# Variants of a nanobody against 8-amino-7-oxononanoate synthase

The target was 8-amino-7-oxononanoate synthase from Mycobacterium.

Target sequence: MNTTRGPDVIVPAAPRQRATGRPALVEHLRRLRENATLFASLAREAGIDARDSDANTIPCIVGSSITALRLSDALLRRGIYADPVLFPAVAEDQARLRFFVTSCHSFEQIRMMVNALAEELELLNGVRRALDLEPAGDEAGGLIHQPGADV

Starting nanobody, numbered sequentially along the chain: EVQLVESGGGVVQPGGSLRLSCAASGFTYSFGVMYWYRQAAGIERELIAAITYSGYYVYVDSVKGRFTISRDNSENTMYLQMNSLRAEDTGLYYCARRNRALGSNRDSSDDNYSWGQGTLVTVSS

Computed backbone of the complex, before any changes:
Amino acid sequence: MNTTRGPDVIVPAAPRQRATGRPALVEHLRRLRENATLFASLAREAGIDARDSDANTIPCIVGSSITALRLSDALLRRGIYADPVLFPAVAEDQARLRFFVTSCHSFEQIRMMVNALAEELELLNGVRRALDLEPAGDEAGGLIHQPGADV
Amino acid sequence: EVQLVESGGGVVQPGGSLRLSCAASGFTYSFGVMYWYRQAAGIERELIAAITYSGYYVYVDSVKGRFTISRDNSENTMYLQMNSLRAEDTGLYYCARRNRALGSNRDSSDDNYSWGQGTLVTVSS
Repeated sequence: MNTTRGPDVIVPAAPRQRATGRPALVEHLRRLRENATLFASLAREAGIDARDSDANTIPCIVGSSITALRLSDALLRRGIYADPVLFPAVAEDQARLRFFVTSCHSFEQIRMMVNALAEELELLNGVRRALDLEPAGDEAGGLIHQPGADV
Repeated sequence: EVQLVESGGGVVQPGGSLRLSCAASGFTYSFGVMYWYRQAAGIERELIAAITYSGYYVYVDSVKGRFTISRDNSENTMYLQMNSLRAEDTGLYYCARRNRALGSNRDSSDDNYSWGQGTLVTVSS
């Protein structure tokens, strides 16, 4: 497993964006490291369990496999791809989403990705909380609908 | 000092409309989900709608198609447009928001949320 600072000469996933010279490559790798650190820092400030990056991905522990799949789907509807890692690749309560971070990401894009994850996780937890507060045995069908132009 | 202030409640005939507002101030993070709850006499508060900072929203089935939630982030204000009101919509309407960012502390009690005082909506013929 590579560390977050992975000083690999070759970026494993994107060879076609290789820098044209040594100073440009050094700058590319420096920005990648900065962006990965920024993502993890913002995620932790939001209370998300962001783990050490592996090359250009940041894993965020989200809980159950069902939670990870629902979050992945919700994020995809926002145009954000986050790769779910589920049981048995990880323990059942350690499901995670891997977010890709590149040297080309702006601060605003990184903040948007982290905010989207935090918002969707809060919505998912908020729905469960509302169900737990209702009288026992009451199944209100379709309590929450997906966002969009339903108005 | 965290504060949520609802307004816009009133008395309206069945089929009528009202627009509720919730002004938020004093929160330490900007991007929290905001919620509308309502409470009819003798019943526990129930969630009716929620909206994210980014403008994604959810509704319970009983209000879908009649109520529209929206949010003006520059005014730090959430709205609930209520159309086609029914007698069953009568109640005290509250807005709510978590006090802290997600995952910062573990208790799911009401102590982790800020609530407004509520605004009364009465639908009567």

All structures and outcomes here were computed, and none was measured in an assay.

## Tyr57 to Lys and Tyr113 to Leu

The nanobody's Tyr57, in CDR2, lay against target Gly148 and hydrogen-bonded to the backbone of Ala149 and Asp150, while its Tyr113, in CDR3, grazed target Arg129. Predicted affinity for the double mutant went down, and the starting design remained the current lead. The mutant could not be placed reliably, so contacts offered no explanation.

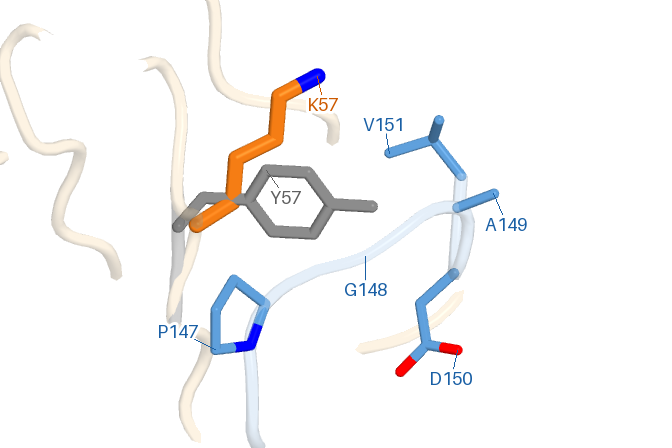
Tyr57 to Lys, overlaid on the earlier pose near target Pro147 through Val151, with the old side chain gray, the new one orange and target residues blue. Throughout, dashed lines are the polar contacts of just the one model drawn; the text follows the consensus of the predictions, so the two can differ.

## Tyr53 to Asn and Tyr56 to Pro

In CDR2, the backbone of Tyr53 hydrogen-bonded to target Glu119, and Tyr56 rested on target Arg78 and Pro147. The computed verdict was an impaired binder. No dependable pose emerged. Proline may have distorted the loop, but neither replacement could be singled out.

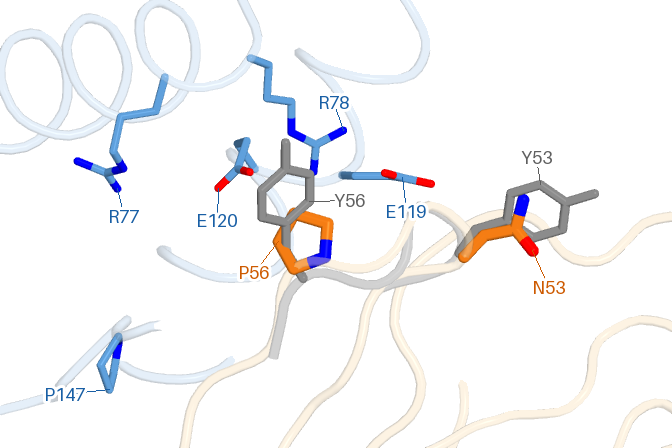
Tyr53 to Asn and Tyr56 to Pro, with target Arg78, Glu119 and Pro147.

## Arg98 to Pro and Ala101 to Asn

In CDR3, Arg98 touched target Glu122 and sat near the like charge of target Arg129, while Ala101 touched target Ala46. There was reason to expect stronger binding from this pair, and the mutant became the current lead. The pose shifted, with both positions keeping their packing partners and Asn101 adding a hydrogen bond to the backbone of target Glu45. Relief of charge repulsion plausibly helped, though the replacements were not tested separately.

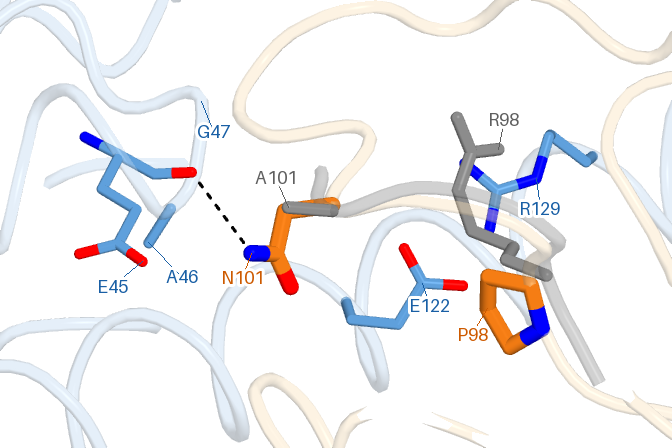
Arg98 to Pro and Ala101 to Asn, with target Glu45, Ala46, Glu122 and Arg129.

## Phe31 to Asn

Phe31, in CDR1, leaned on target Ala118. Relative to the current lead, asparagine made the modelled interaction stronger, and it was carried forward. Asn31 had no persistent target contact, but the nanobody's Ser104 gained a backbone-to-backbone hydrogen bond with target Gly47. Removing the ring may have let CDR3 settle more closely.

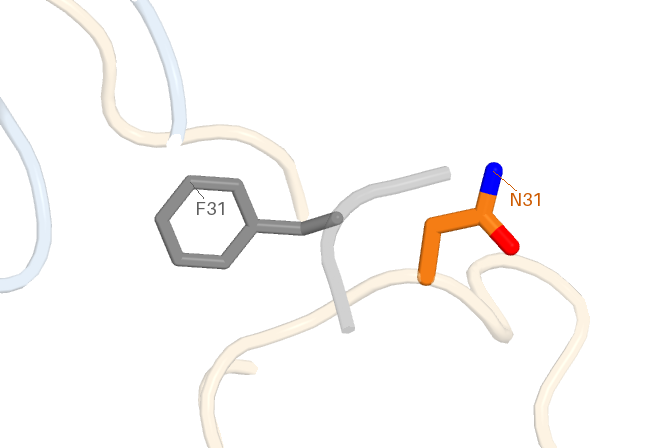
Phe31 to Asn, with the earlier nanobody overlaid on the new pose and no target residue near enough to draw.

## Tyr57 to Lys

In the current lead, Tyr57 of CDR2 lay against target Pro147. Predicted affinity for the lysine mutant fell sharply. Lys57 made a main-chain hydrogen bond with target Gln146, and the nanobody's Arg106 lost contact with target Pro135. Aromatic rings stack well on proline, and a flexible, charged chain was probably a poor substitute.

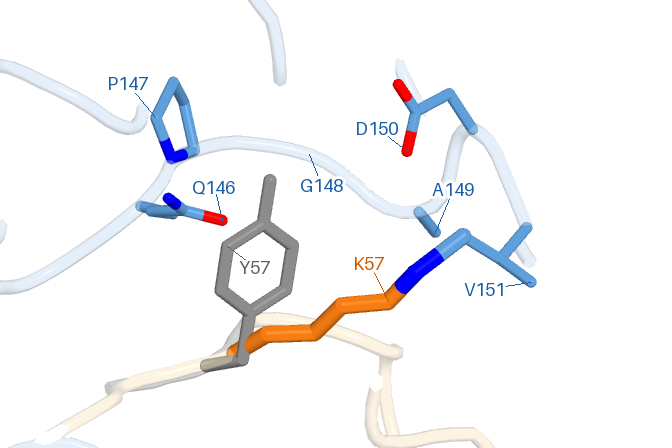
Tyr57 to Lys, beside target Gln146 through Val151.

## Leu102 to Phe

Leu102, in CDR3, only brushed target Ala46, Gly47 and Arg129. The phenylalanine mutant was predicted to be an impaired binder. Phe102 packed against Ala46, but the pose moved, and nanobody residues Asn101, Ser104 and Arg106 lost contacts with target Ala46, Gly47 and Asn125, respectively. The larger ring seemed to fit at its neighbors' expense.

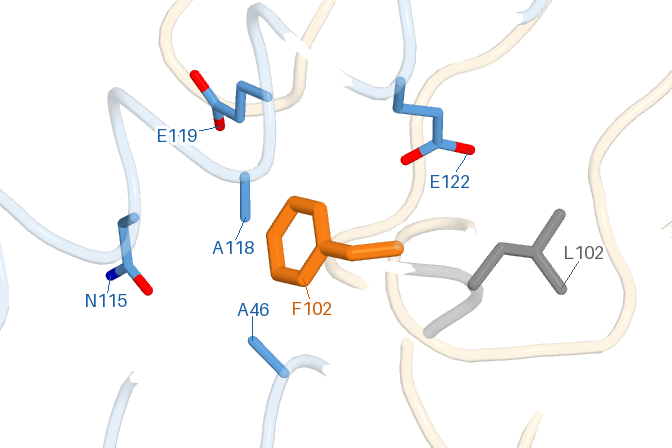
Leu102 to Phe, with the earlier nanobody overlaid on the new pose near target Ala46, Ala118 and Glu122.

## Tyr35 to Asp

Tyr35, in CDR1, hydrogen-bonded to the backbone of target Glu122 and covered Gly126. There was reason to expect much weaker binding with aspartate. No reliable pose was available to show why, but a short acid would probably lose the ring's packing and be repelled by Glu122.

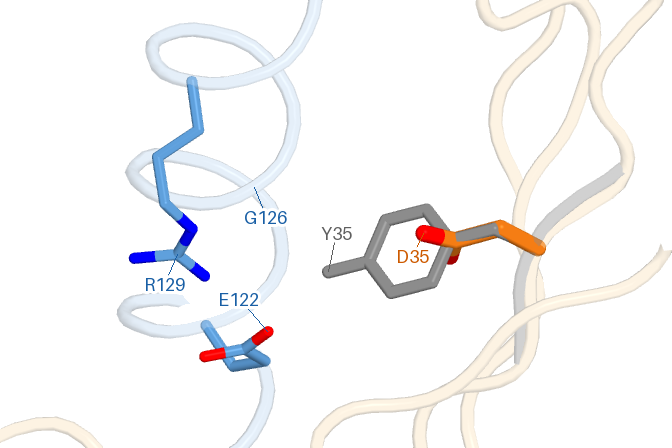
Tyr35 to Asp, overlaid on the earlier pose beside target Glu122, Gly126 and Arg129.

## Ser108 to Tyr

Ser108, in CDR3, scarcely reached target Arg129. Relative to the current lead, tyrosine made the predicted interaction far stronger, and it was kept. Tyr108 lay across target Glu122, Asn125, Gly126 and Arg129, with its backbone hydrogen-bonded to Arg129. The nanobody's Leu47 and Ser104 gained packing against target Leu131 and Leu121, respectively, while its Arg106 left target Asn125, Arg128 and Pro135. Glycine leaves an open patch on a helix, and the ring probably filled space that serine could not.

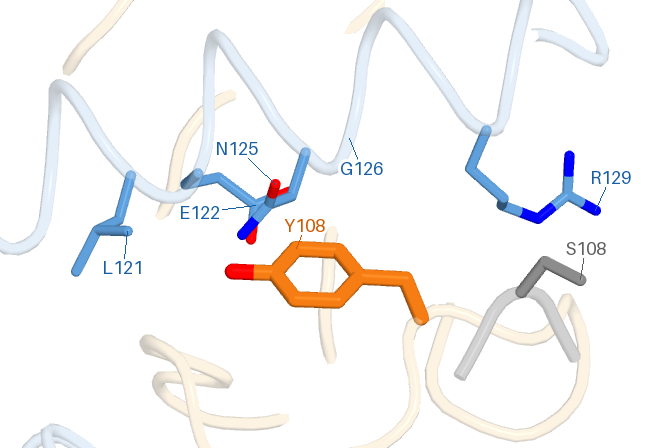
Ser108 to Tyr, with target Glu122, Asn125, Gly126 and Arg129.

## Ser54 to Arg

Ser54, in CDR2, hydrogen-bonded to target Glu119 through both backbone and hydroxyl. Predicted affinity for the arginine mutant went down. Arg54 kept the backbone bond and touched Glu119 without forming a salt bridge, and the nanobody's Tyr35 and Gly103 lost bonds to the target backbone. A small, well-placed hydroxyl apparently suited this carboxylate better than a long cation did.

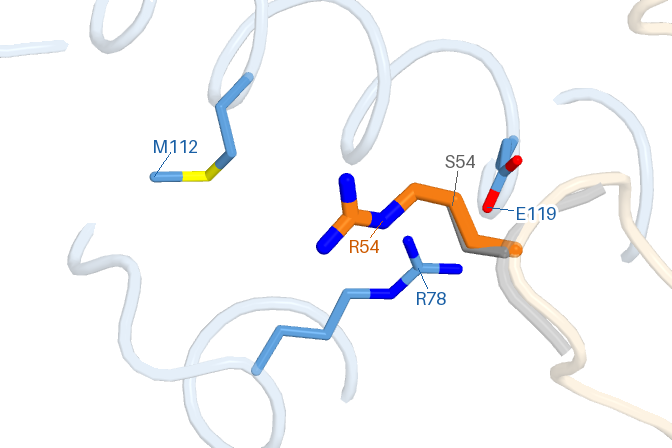
Ser54 to Arg, with target Arg78, Met112 and Glu119.

## Tyr35 to His and Tyr108 to Phe

Both nanobody tyrosines contacted target Glu122 and Gly126, with Tyr35 now bonding to the glutamate's side chain as well as its backbone. The computed verdict on replacing both was an impaired binder. His35 made only glancing contact, while Phe108 lay on target Asn125, Arg128 and Arg129 and no longer covered Glu122 or Gly126. Histidine's shorter reach, the missing hydroxyl at 108, or both could have been responsible.

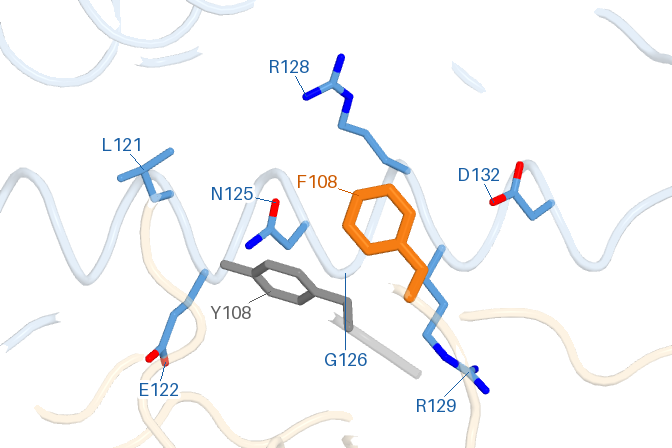
Tyr108 to Phe, with target Glu122, Asn125, Gly126, Arg128 and Arg129.

## Asn105 to Tyr

Asn105, in CDR3, touched target Gly47 and Asp49 and shared a main-chain hydrogen bond with Gly47. There was reason to expect weaker binding with tyrosine. Tyr105 kept the packing but lost that bond, and the nanobody's Gly103 lost its bond to target Ala46, although its Asn101 regained one to target Glu45. The bulk likely disturbed the pairing of the two loops.

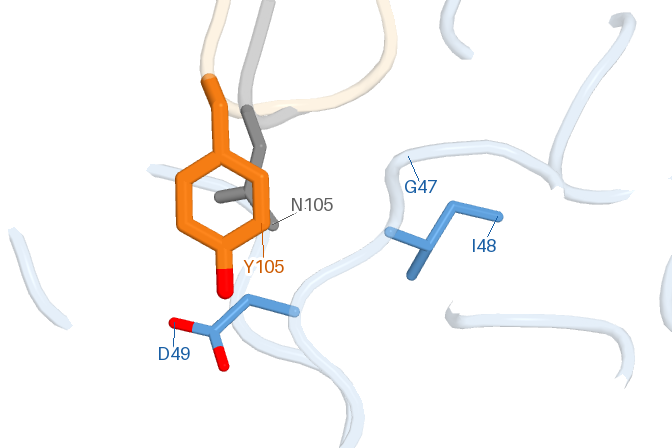
Asn105 to Tyr, with target Gly47, Ile48 and Asp49.

## Ser104 to Leu

Ser104, in CDR3, paired with the backbone of target Gly47, touched Leu121, and used its hydroxyl to bond to the backbone of Asp49 and Ile61. Relative to the current lead, leucine made the modelled interaction far weaker. Leu104 retained the Gly47 and Leu121 contacts but could not replace the hydroxyl's bonds, probably leaving polar backbone groups unsatisfied in a tight space.

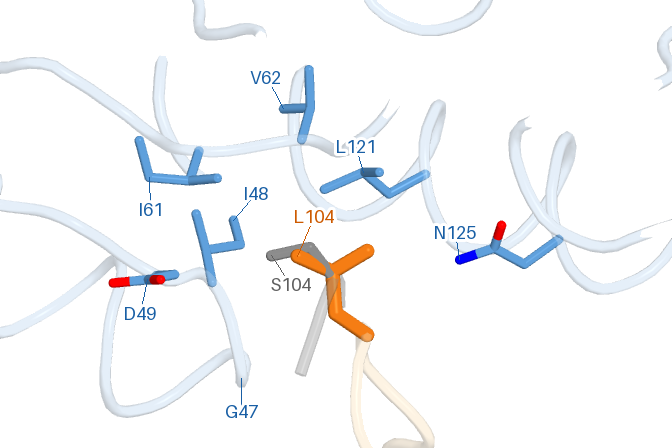
Ser104 to Leu, with target Gly47, Asp49, Ile61 and Leu121.

## Tyr108 to Lys

The nanobody's Tyr108 spanned the target helix from Glu122 to Arg129. Predicted affinity for the lysine mutant dropped steeply. Lys108 formed a salt bridge with target Asp132 but gave up the ring's contacts, and the nanobody's Leu47 and Pro98 also lost packing. An ion pair apparently could not make up for broad aromatic contact.

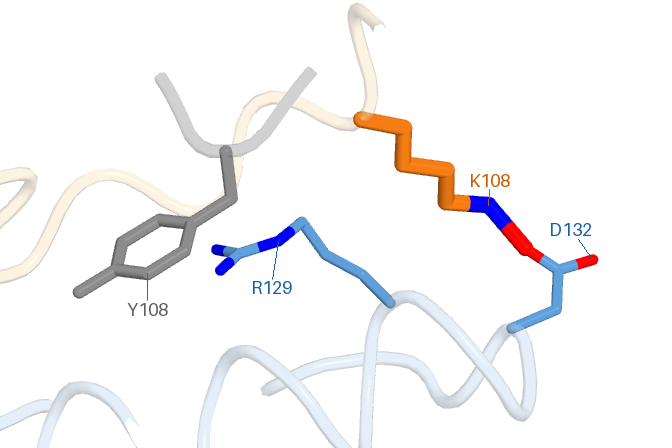
Tyr108 to Lys, with the earlier nanobody overlaid on the new pose near target Arg129 and Asp132.

## Asn101 to Leu

Asn101, in CDR3, rested on target Ala46. The leucine mutant was predicted to be an equivalent binder, and asparagine stayed. Leu101 made the same contact, suggesting that the amide was dispensable in this background.

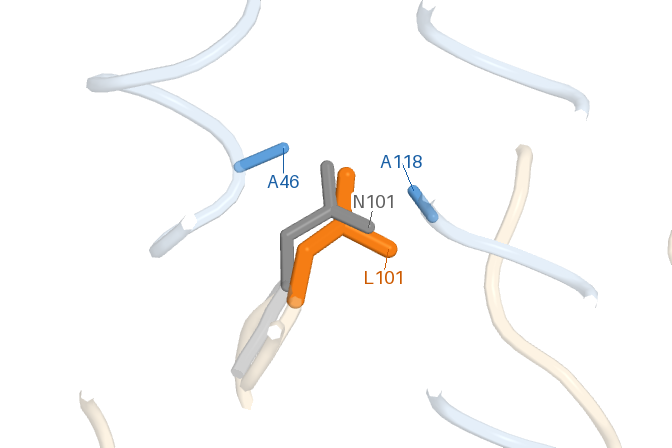
Asn101 to Leu, with target Ala46 and Ala118.

## Tyr59 to Pro and Asn101 to Pro

Tyr59, in CDR2, skimmed target Asp150, and Asn101, in CDR3, touched target Ala46. There was reason to expect much weaker binding from the two prolines. Pro59 had no lasting contact, while Pro101 stayed on Ala46. The pose shifted, giving the nanobody's Arg100 a salt bridge with target Glu122 but pulling its Tyr35 off target Gly126 and the Glu122 backbone. Either proline could have strained the main chain.

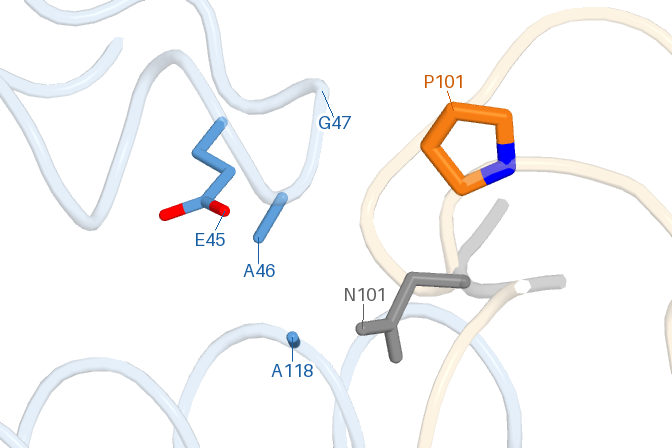
Asn101 to Pro, with target Glu45, Ala46, Gly47 and Ala118.

## Tyr35 to Gly and Tyr108 to Asp

The nanobody's Tyr35 and Tyr108 together covered the target helix around Glu122 and Gly126. Relative to the current lead, these replacements made the predicted interaction far weaker. Gly35 held no steady contact, Asp108 touched only target Arg129, and framework residues Tyr37 and Leu47 lost packing against the helix. The two effects could not be separated, but the result agreed with the earlier losses of either ring.

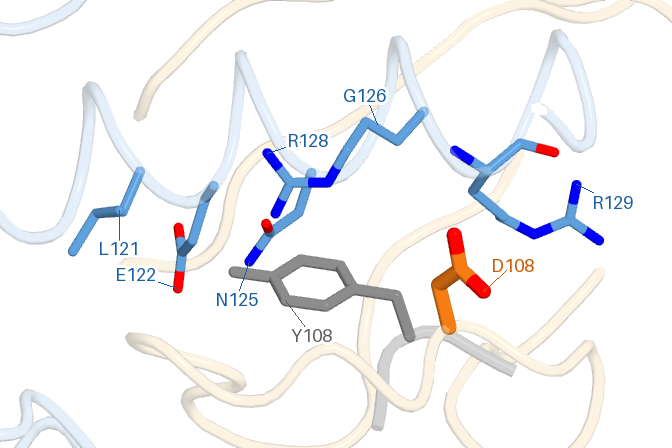
Tyr108 to Asp, with target Glu122, Asn125, Gly126 and Arg129.

## The lead with Asn31, Pro98, Asn101 and Tyr108

The best design carried Phe31 to Asn, Arg98 to Pro, Ala101 to Asn and Ser108 to Tyr. Its interface was confidently modelled, and it was predicted to bind far better than the starting nanobody.

Its sequence: EVQLVESGGGVVQPGGSLRLSCAASGFTYSNGVMYWYRQAAGIERELIAAITYSGYYVYVDSVKGRFTISRDNSENTMYLQMNSLRAEDTGLYYCARPNRNLGSNRDYSDDNYSWGQGTLVTVSS

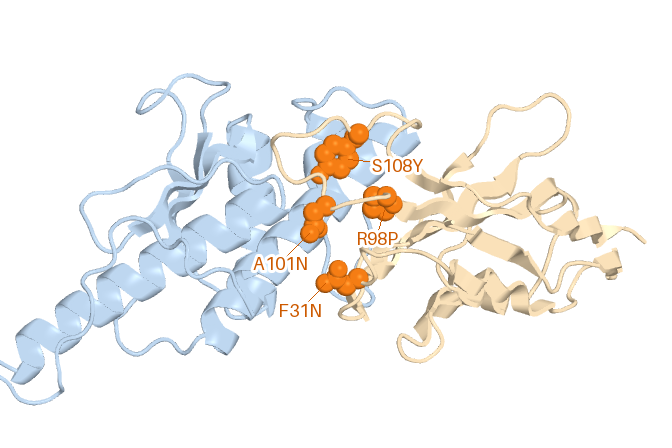
The whole final complex, with the target pale blue, the nanobody pale orange and the side chains that differ from the start as orange spheres.

The predictions favored a binder that laid tyrosines at positions 35 and 108 across the target helix around Glu122 and Gly126, with framework Tyr37 and Leu47 packing further along it. They also favored small hydroxyl side chains where hydrogen bonds needed precise placement: Ser54 against target Glu119, and Ser104 against the backbone of target Asp49 and Ile61. Tyrosine at 57 suited target Pro147, and binder residues 103 to 105 did best when free to pair with the backbone of target Ala46 and Gly47. Position 101 accepted asparagine or leucine, position 31 preferred asparagine to phenylalanine, and an uncharged residue at 98 may have helped near target Arg129.

The predictions disfavored charged replacements for the tyrosines at 35, 57 and 108, and added bulk at 54, 102, 104 or 105. Prolines at 56, 59 and 101 were also suspect, though each was tried only alongside another replacement.